Interviewer: The target is phosphoribosylformylglycinamidine synthase subunit PurQ: MPRVAVLRFPGTNCDQETAYMLREVARAEARVVWHTEYRWRDWDATVIPGGFSYGDYGRAGLLASWSPAAGQLREAAENGVPLLGVCNGFQVLVEAGVLPGALLPNENGRFVARWLRVRVHKPRGPWLLHVEDSAVLDMPVAHAEGRYYHPEPGRLLQSRPWLEYLENPNGSIANVAGLASEDGSVLGLMPHPERAASPLQAPRGCRPGGRPLFTSIGEALRRGW

The starting nanobody, numbered sequentially along its chain, is: EVQLQASGGGLVQAGGSLRLSCAASRSILLFPFMGWYRQAPGKQRELVASISFAGFKYYPDSVKGRFAISRDNAENTVYLQMNSLKPEDTAVYYCNTLALSGQEFWGQGTQVTVSS

Here is the predicted structure of the unmutated complex.
Amino acid sequence: MPRVAVLRFPGTNCDQETAYMLREVARAEARVVWHTEYRWRDWDATVIPGGFSYGDYGRAGLLASWSPAAGQLREAAENGVPLLGVCNGFQVLVEAGVLPGALLPNENGRFVARWLRVRVHKPRGPWLLHVEDSAVLDMPVAHAEGRYYHPEPGRLLQSRPWLEYLENPNGSIANVAGLASEDGSVLGLMPHPERAASPLQAPRGCRPGGRPLFTSIGEALRRGW
Amino acid sequence: EVQLQASGGGLVQAGGSLRLSCAASRSILLFPFMGWYRQAPGKQRELVASISFAGFKYYPDSVKGRFAISRDNAENTVYLQMNSLKPEDTAVYYCNTLALSGQEFWGQGTQVTVSS
């Protein structure tokens, strides 16, 4: 059975939902791991769930960059181990130097909480195995941060999988909702796939757009990713 | 409230090198990005190098392999090493930062002139 670490930092609050969907949908042995105890070699994949909103106690990603987990995550990524960063976890991946760019406060500083649609470009790798190119996924966002910035987004996005907001909620450059490493082994995104992995979570007229990420990682790990 | 001071410009022969410096009035560890832009007369300002907080560096194709950005966290300074300079590199060079708020700060420009 694949073993998946679910990292916990101070203020993480989505770790139990994430672990549950990894167990139920991905059929993985998921365990919550405190960030100072995390050792990447013990796990087949790692998920960094969301927590603090940006701006409450400073940036969660900046705080996490001083943790020993940042070094572990960099080594895991360098060795092709699947990593997923959701919301503040995406911030952690950026601030740890695993993914490029920055995540800034939403335009106008407003909290955004709703289901929205993202289009997946150039899907590949263990998180997007079951996602076809140009697929549109419904997932919820619930954050005051998450405005992606990169000084040259066009060139950056040509070489990697990425997720595009169809209705940009926050001013992210190039409508970026999520970004992967070039081989797709690392994926960071602002929408919450763990809140969209079951039909019972989805509002009327929406499908659970997070579910394919969990089915994808489960299959990829069983095949030996 | 962030002040950036760019220096190191000047006149150089084609094929030569220059090193630009950008000293910040605050710790550069507070900035998700720092970068160098240039503007030639009659042209739009263009990015020539950037470095993220985490150390990711970016260069457009026009300067890739010839320019190198670096930083010194202890001195709160970002550098641009420009090698194999061409007359087309003649411009005013500006450093900038992106603050955590998303606000950009710009230094005063430094003139680089490359003669043929």
């Amino acid at each position: 059975m694949p073993r998946v670490a679910v990292l916990r930092f101070p203020g993480t609050n989505c770790d139990q939902e994430t672990a549950y969907m990894l167990r139920e949908v991905a059929r993985a042995e998921a365990r919550v791991v405190w960030h100072t105890e995390y050792r990447w070699r013990d796990w087949d994949a790692t998920v960094i769930p969301g927590g603090f909103s940006y701006g409450d106690y400073g940036r969660a990603g900046l705080l996490a960059s001083w943790s020993p987990a940042a070094g572990q995550l960099r080594e895991a990524a360098e060795n092709g181990v699947p990593l997923l960063g959701v919301c503040n976890g995406f911030q952690v991946l950026v601030e740890a130097g695993v993914l490029p760019g920055a995540l800034l406060p939403n335009e106008n500083g407003r909290f955004v909480a709703r289901w929205l649609r993202v289009r997946v470009h150039k899907p590949r790798g263990p998180w997007l195995l079951h996602v076809e190119d140009s697929a549109v996924l419904d997932m919820p966002v619930a954050h005051a941060e998450g405005r992606y910035y990169h000084p040259e987004p066009g060139r950056l996005l040509q070489s990697r999988p990425w997720l595009e907001y169809l209705e940009n909620p926050n001013g992210s450059i190039a409508n970026v909702a999520g970004l992967a490493s070039e081989d797709g082994s690392v994926l960071g995104l602002m929408p919450h796939p763990e809140r969209a992995a079951s039909p019972l979570q989805a509002p009327r007229g929406c499908r659970p757009g997070g579910r394919p990420l969990f089915t994808s990682i489960g299959e990829a790990l069983r095949r030996g990713w | 409230e962030v002040q950036l001071q760019a220096s190191g410009g000047g006149l150089v022969q084609a094929g030569g090198s220059l090193r630009l410096s950008c000293a910040a009035s605050r710790s550069i560890l507070l900035f998700p990005f720092m970068g160098w832009y240039r503007q030639a007369p009659g042209k739009q300002r263009e990015l020539v190098a950037s470095i993220s907080f985490a150390g990711f560096k970016y260069y457009p194709d026009s300067v890739k392999g010839r320019f190198a950005i670096s930083r010194d966290n202890a001195e709160n300074t970002v550098y641009l090493q420009m090698n194999s300079l061409k007359p087309e590199d003649t411009a005013v060079y500006y450093c900038n930062t992106l603050a955590l708020s998303g606000q950009e700060f710009w230094g005063q420009g430094t003139q680089v002139t490359v003669s043929s």

Designer: Every structure and outcome here reflects a computed view of the interface, not a laboratory measurement.

Interviewer: Is L to N at binder position 100 favourable for binding?

Designer: Yes, it is predicted to be favourable. In CDR3, leucine rests against target R59. Asparagine keeps that contact and adds a hydrogen bond to the backbone of target G58, which may outweigh the bond lost between binder Y58 and target E152. This candidate becomes the working design.

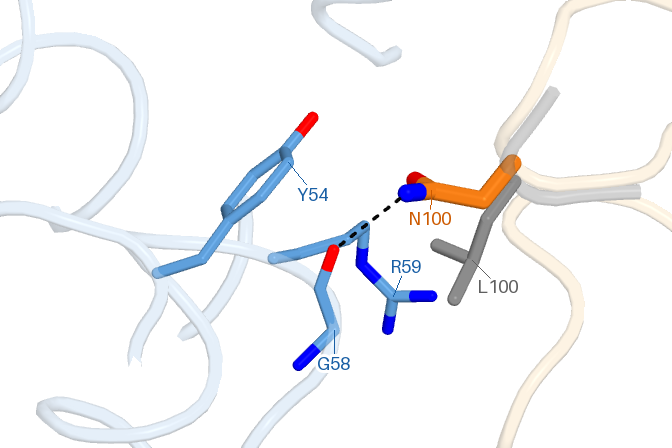
L to N at position 100, with the old side chain gray, the new one orange, and target Y54, G58 and R59 blue. Throughout, dashed lines are the polar contacts of just the one model drawn; the text counts only contacts that most of the models share.

Interviewer: Is N to L at position 100, with G to L at position 102, a gain, a loss or neutral?

Designer: A large predicted loss, with no reliable pose. The reversal removes the amide that bonds to target G58, while the second leucine adds bulk where glycine grazes target L104 and R147. Crowding is plausible, but neither change is isolated here. Both are dropped.

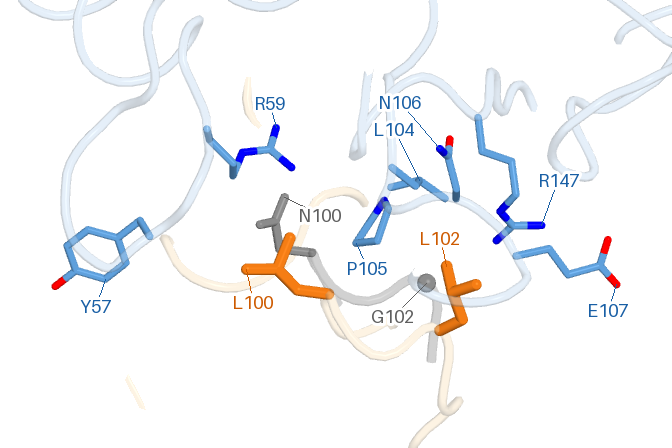
N to L at position 100 and G to L at position 102, near target R59, L104 and R147.

Interviewer: Does E to I at position 104 weaken binding?

Designer: No, predicted binding is about the same. Neither side chain makes consistent contact with the target from this CDR3 position, and the working design keeps glutamate.

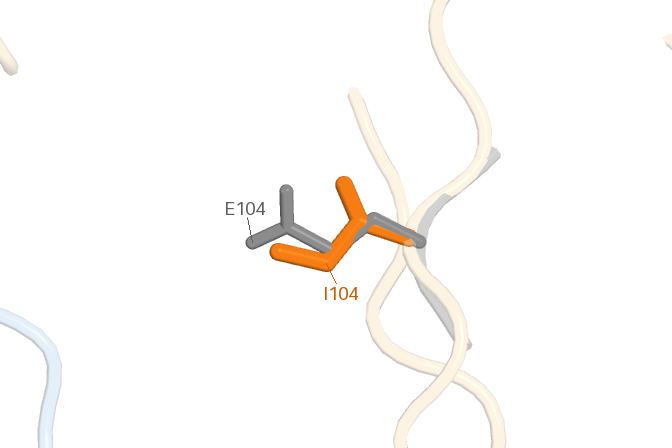
E to I at position 104, with no target residue close enough to draw.

Interviewer: Is F to Y at position 33 favourable?

Designer: No, it is predicted to be strongly unfavourable. This CDR1 phenylalanine sits against target G101, A102, Y149 and P151. With tyrosine, the binder cannot be placed confidently, perhaps because the added hydroxyl would be buried without a partner. Phenylalanine stays.

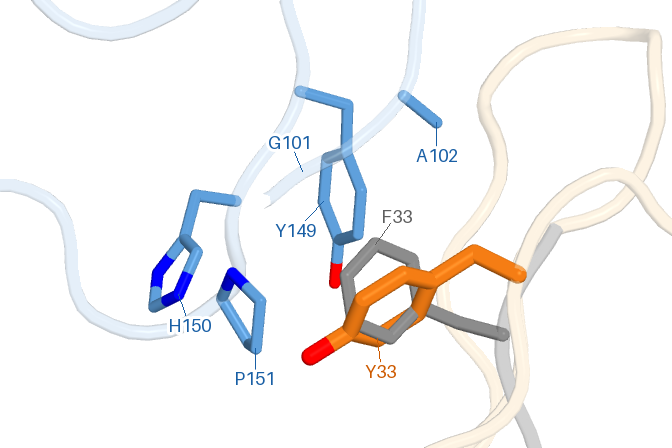
F to Y at position 33, near target G101, A102, Y149 and P151.

Interviewer: How would you label F to Y at position 56 together with Y to N at position 59?

Designer: A predicted loss, so neither is kept. In CDR2, F56 lies on target G97, L99 and P100, while binder Y59 makes no lasting contact. The candidate's pose is uncertain. A hydroxyl may suit that nonpolar patch poorly, or binder Y59 may support the fold.

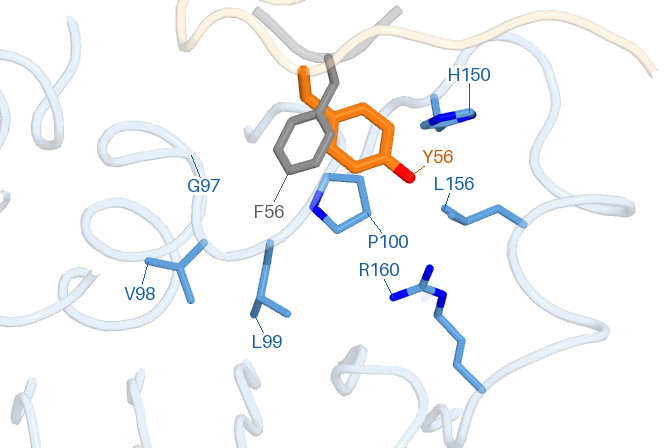
F to Y at position 56, near target G97, L99 and P100.

Interviewer: With F to T at position 33, does the candidate bind less well than the working design?

Designer: Yes, far less well in the prediction, and no dependable pose emerges. Threonine is small and polar, so it probably cannot replace the ring's packing around target Y149 and P151. It is discarded.

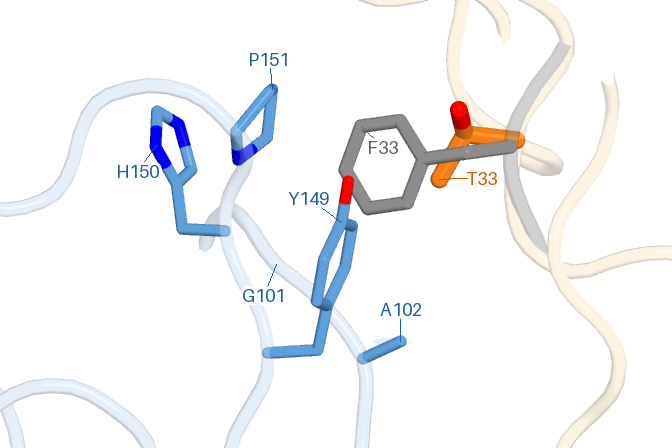
F to T at position 33, laid onto the earlier design's pose beside target G101, Y149 and P151.

Interviewer: Is A to G at position 54 a favourable change?

Designer: Yes, the prediction favours it, and it carries forward. This CDR2 alanine brushes target V94, E95 and G97. Glycine also brushes target A96, and binder L30 gains contacts with target L62 and W66. Removing the methyl may let the loop settle closer.

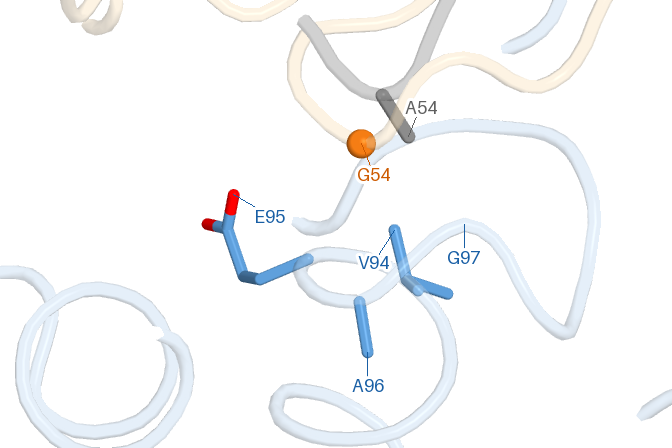
A to G at position 54, near target V94, E95, A96 and G97.

Interviewer: Gain, loss or neutral for L to A at position 98?

Designer: A large computed loss. This CDR3 leucine presses against target strand residues L104 and Y149. Alanine is probably too short to cover them, and its candidate has no trustworthy placement. Leucine stays.

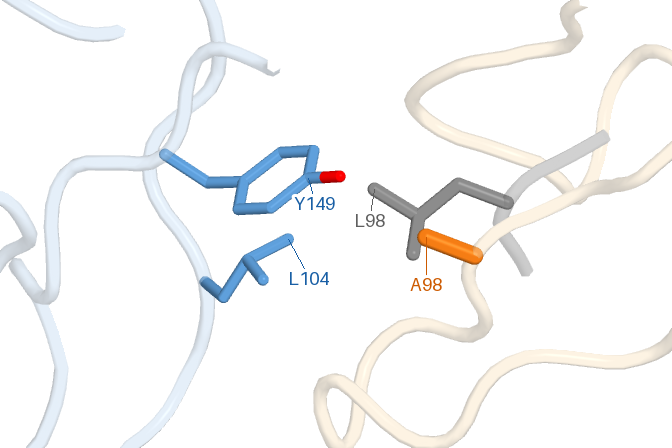
L to A at position 98, near target L104 and Y149.

Interviewer: Does F to W at position 31 reduce binding?

Designer: No, it is expected to bind about as well. Either CDR1 ring only skims target R59. Binder L30 trades target L62 and W66 for A60, and binder F53 trades target L62 for L63, without evident benefit. The working design keeps F31.

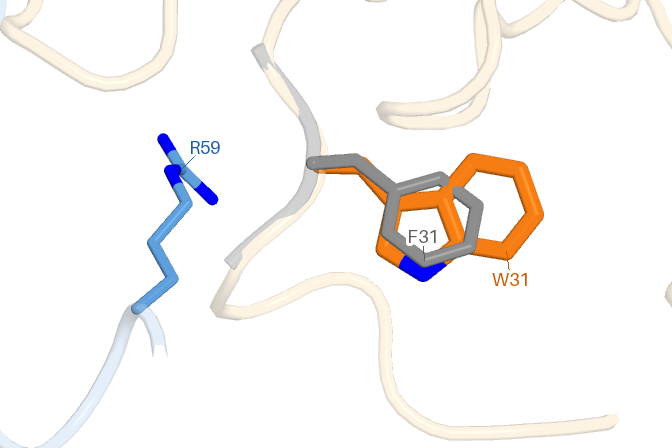
F to W at position 31, near target R59.

Interviewer: Is S to F at position 50, with Y to W at position 58, favourable?

Designer: No, this CDR2 pair is modelled as highly unfavourable and is dropped. Serine hardly reaches target P151, whereas phenylalanine contacts it along with A102 and Y149. Tyrosine touches target H150 and E152 and hydrogen-bonds to R155; tryptophan touches target P151 and bonds to E152. The pose shifts, however, and binder F33 loses target G101 and A102. The added bulk may displace good packing, though neither change can be blamed alone.

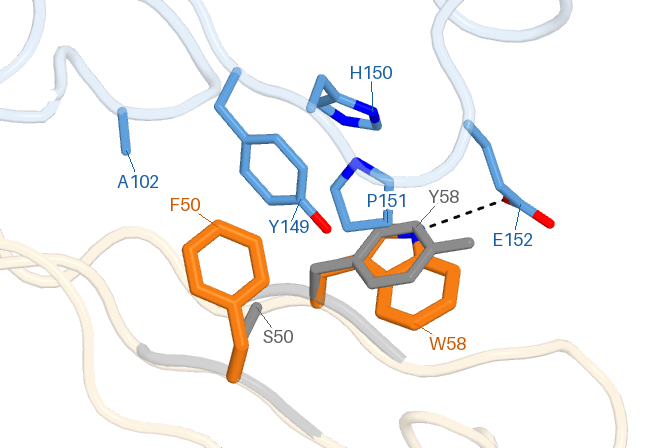
S to F at position 50 and Y to W at position 58, with the old binder laid onto the new pose near target Y149, P151 and E152.

Interviewer: Which label fits F to R at position 53?

Designer: A predicted gain, and it is kept. This CDR2 phenylalanine leans on target L62 and E95. Arginine preserves the first contact and forms a salt bridge with the glutamate. That charge pairing seems to outweigh binder L30 losing its hold on target R59, L62 and W66.

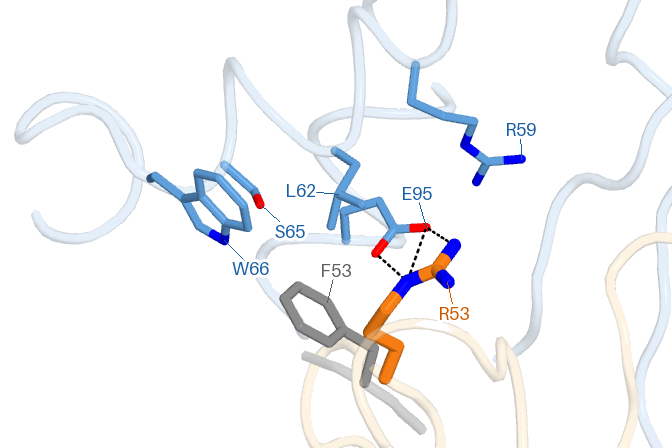
F to R at position 53, near target L62, W66 and E95.

Interviewer: Does S to N at position 52 make binding weaker?

Designer: No, predicted binding improves. In CDR2, serine just reaches target G101, while the longer asparagine hydrogen-bonds to the backbone of target L99 and G101, plausibly anchoring the loop. Among other shifts, binder E104 gains a hydrogen bond to target Y149, and binder D61 loses its salt bridge with target R155. N52 joins the working design.

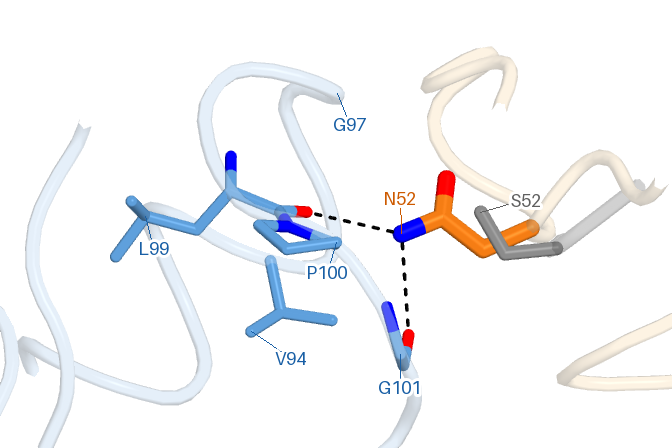
S to N at position 52, near target L99, P100 and G101.

Interviewer: On this working design, is E to I at position 104 favourable?

Designer: It is predicted to be neutral. Glutamate's hydrogen bond to target Y149 gives way to nonpolar contact with the same residue, apparently an even trade. Glutamate remains.

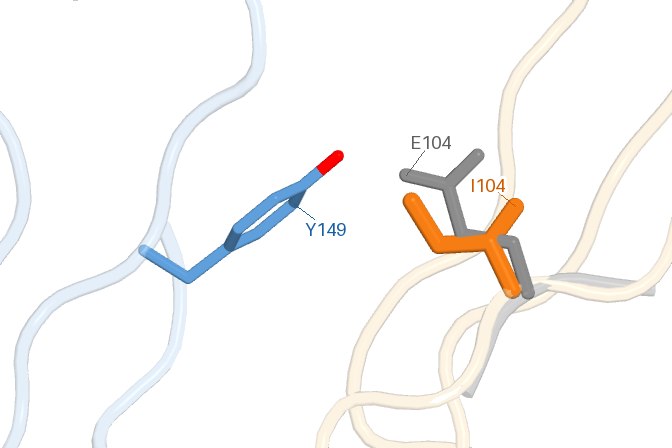
E to I at position 104, near target Y149.

Interviewer: Is G to Y at position 54 a gain, a loss or neutral?

Designer: A large modelled loss, leaving the pose unresolved. Glycine's backbone now hydrogen-bonds to that of target G97. Since glycine also outperforms alanine, this approach probably leaves little room for a side chain. Glycine stays.

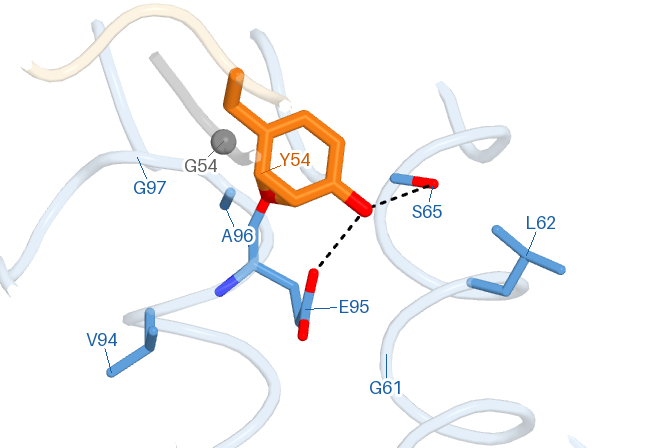
G to Y at position 54, near target V94, E95 and G97.

Interviewer: Does the candidate with S to N at position 101 bind less well?

Designer: No, about equally well by prediction. Both CDR3 residues hydrogen-bond to target R147 through their backbone, so the side chain may matter little. Binder E104 loses its bond to target Y149 at no clear cost. Serine is retained.

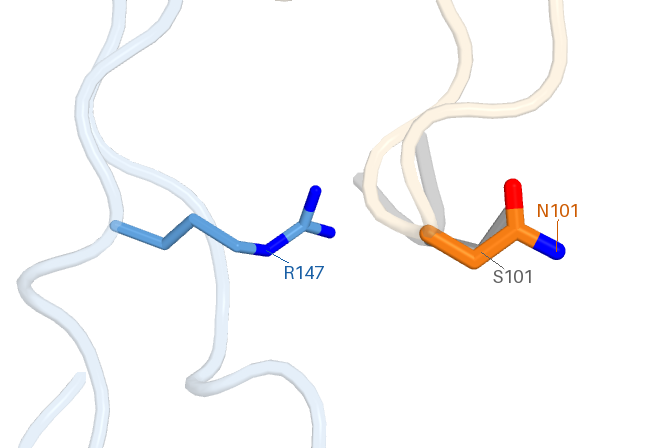
S to N at position 101, near target R147.

Interviewer: Is F to I at position 33, with Y to E at position 58, favourable?

Designer: Yes, the pair is predicted to be favourable, and both are kept. Isoleucine retains target G101 and Y149, gains A102, and gives up H150 and P151. Unlike tyrosine or threonine, it has no hydroxyl to bury. At 58, tyrosine's contacts with target H150 and L156 become packing and a hydrogen bond between glutamate and H150. Neither change can take the credit alone.

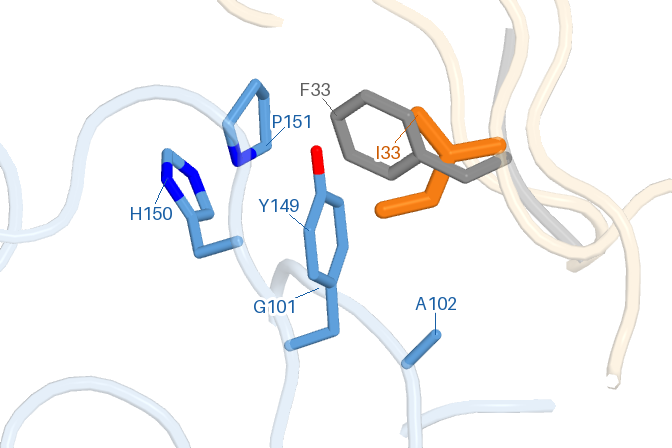
F to I at position 33, near target G101, A102 and Y149.

Interviewer: Which design is best overall?

Designer: That candidate, with a confident modelled interface and far better predicted binding than the start. It carries I33, N52, R53, G54, E58 and N100: EVQLQASGGGLVQAGGSLRLSCAASRSILLFPIMGWYRQAPGKQRELVASINRGGFKEYPDSVKGRFAISRDNAENTVYLQMNSLKPEDTAVYYCNTLANSGQEFWGQGTQVTVSS

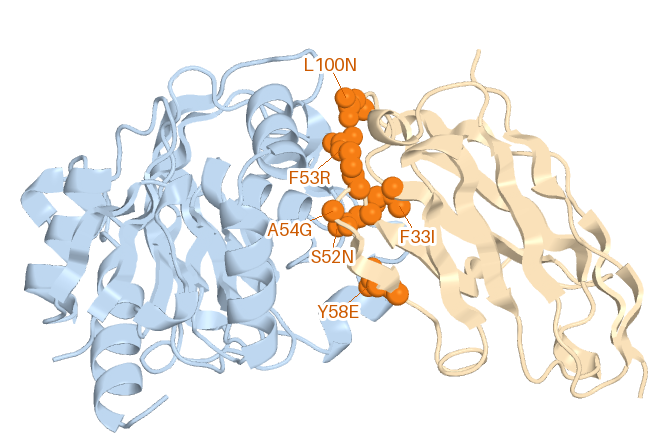
The final complex, with the target pale blue, the binder pale orange and side chains that differ from the start as orange spheres.

Interviewer: What does this target want from a binder?

Designer: The predictions favour a nonpolar core: binder P32, I33 and L98 over target G101, A102, L104 and Y149, binder F56 on the target's G97 to P100 loop, and framework L47 against target P151 and E152.

Around it, they favour matched polar groups: an amide at binder 52 for the target backbone, a positive charge at 53 for target E95 and, alongside I33, glutamate at 58 for target H150. Asparagine at binder 100 helps when introduced, though its contacts are not evident in the final model. Binder 101 and 104 tolerate the alternatives tried.

They argue against hydroxyl-bearing residues at binder 33, shortening the leucine at 98, adding a side chain at 54, and placing bulkier rings at 50 and 58 together.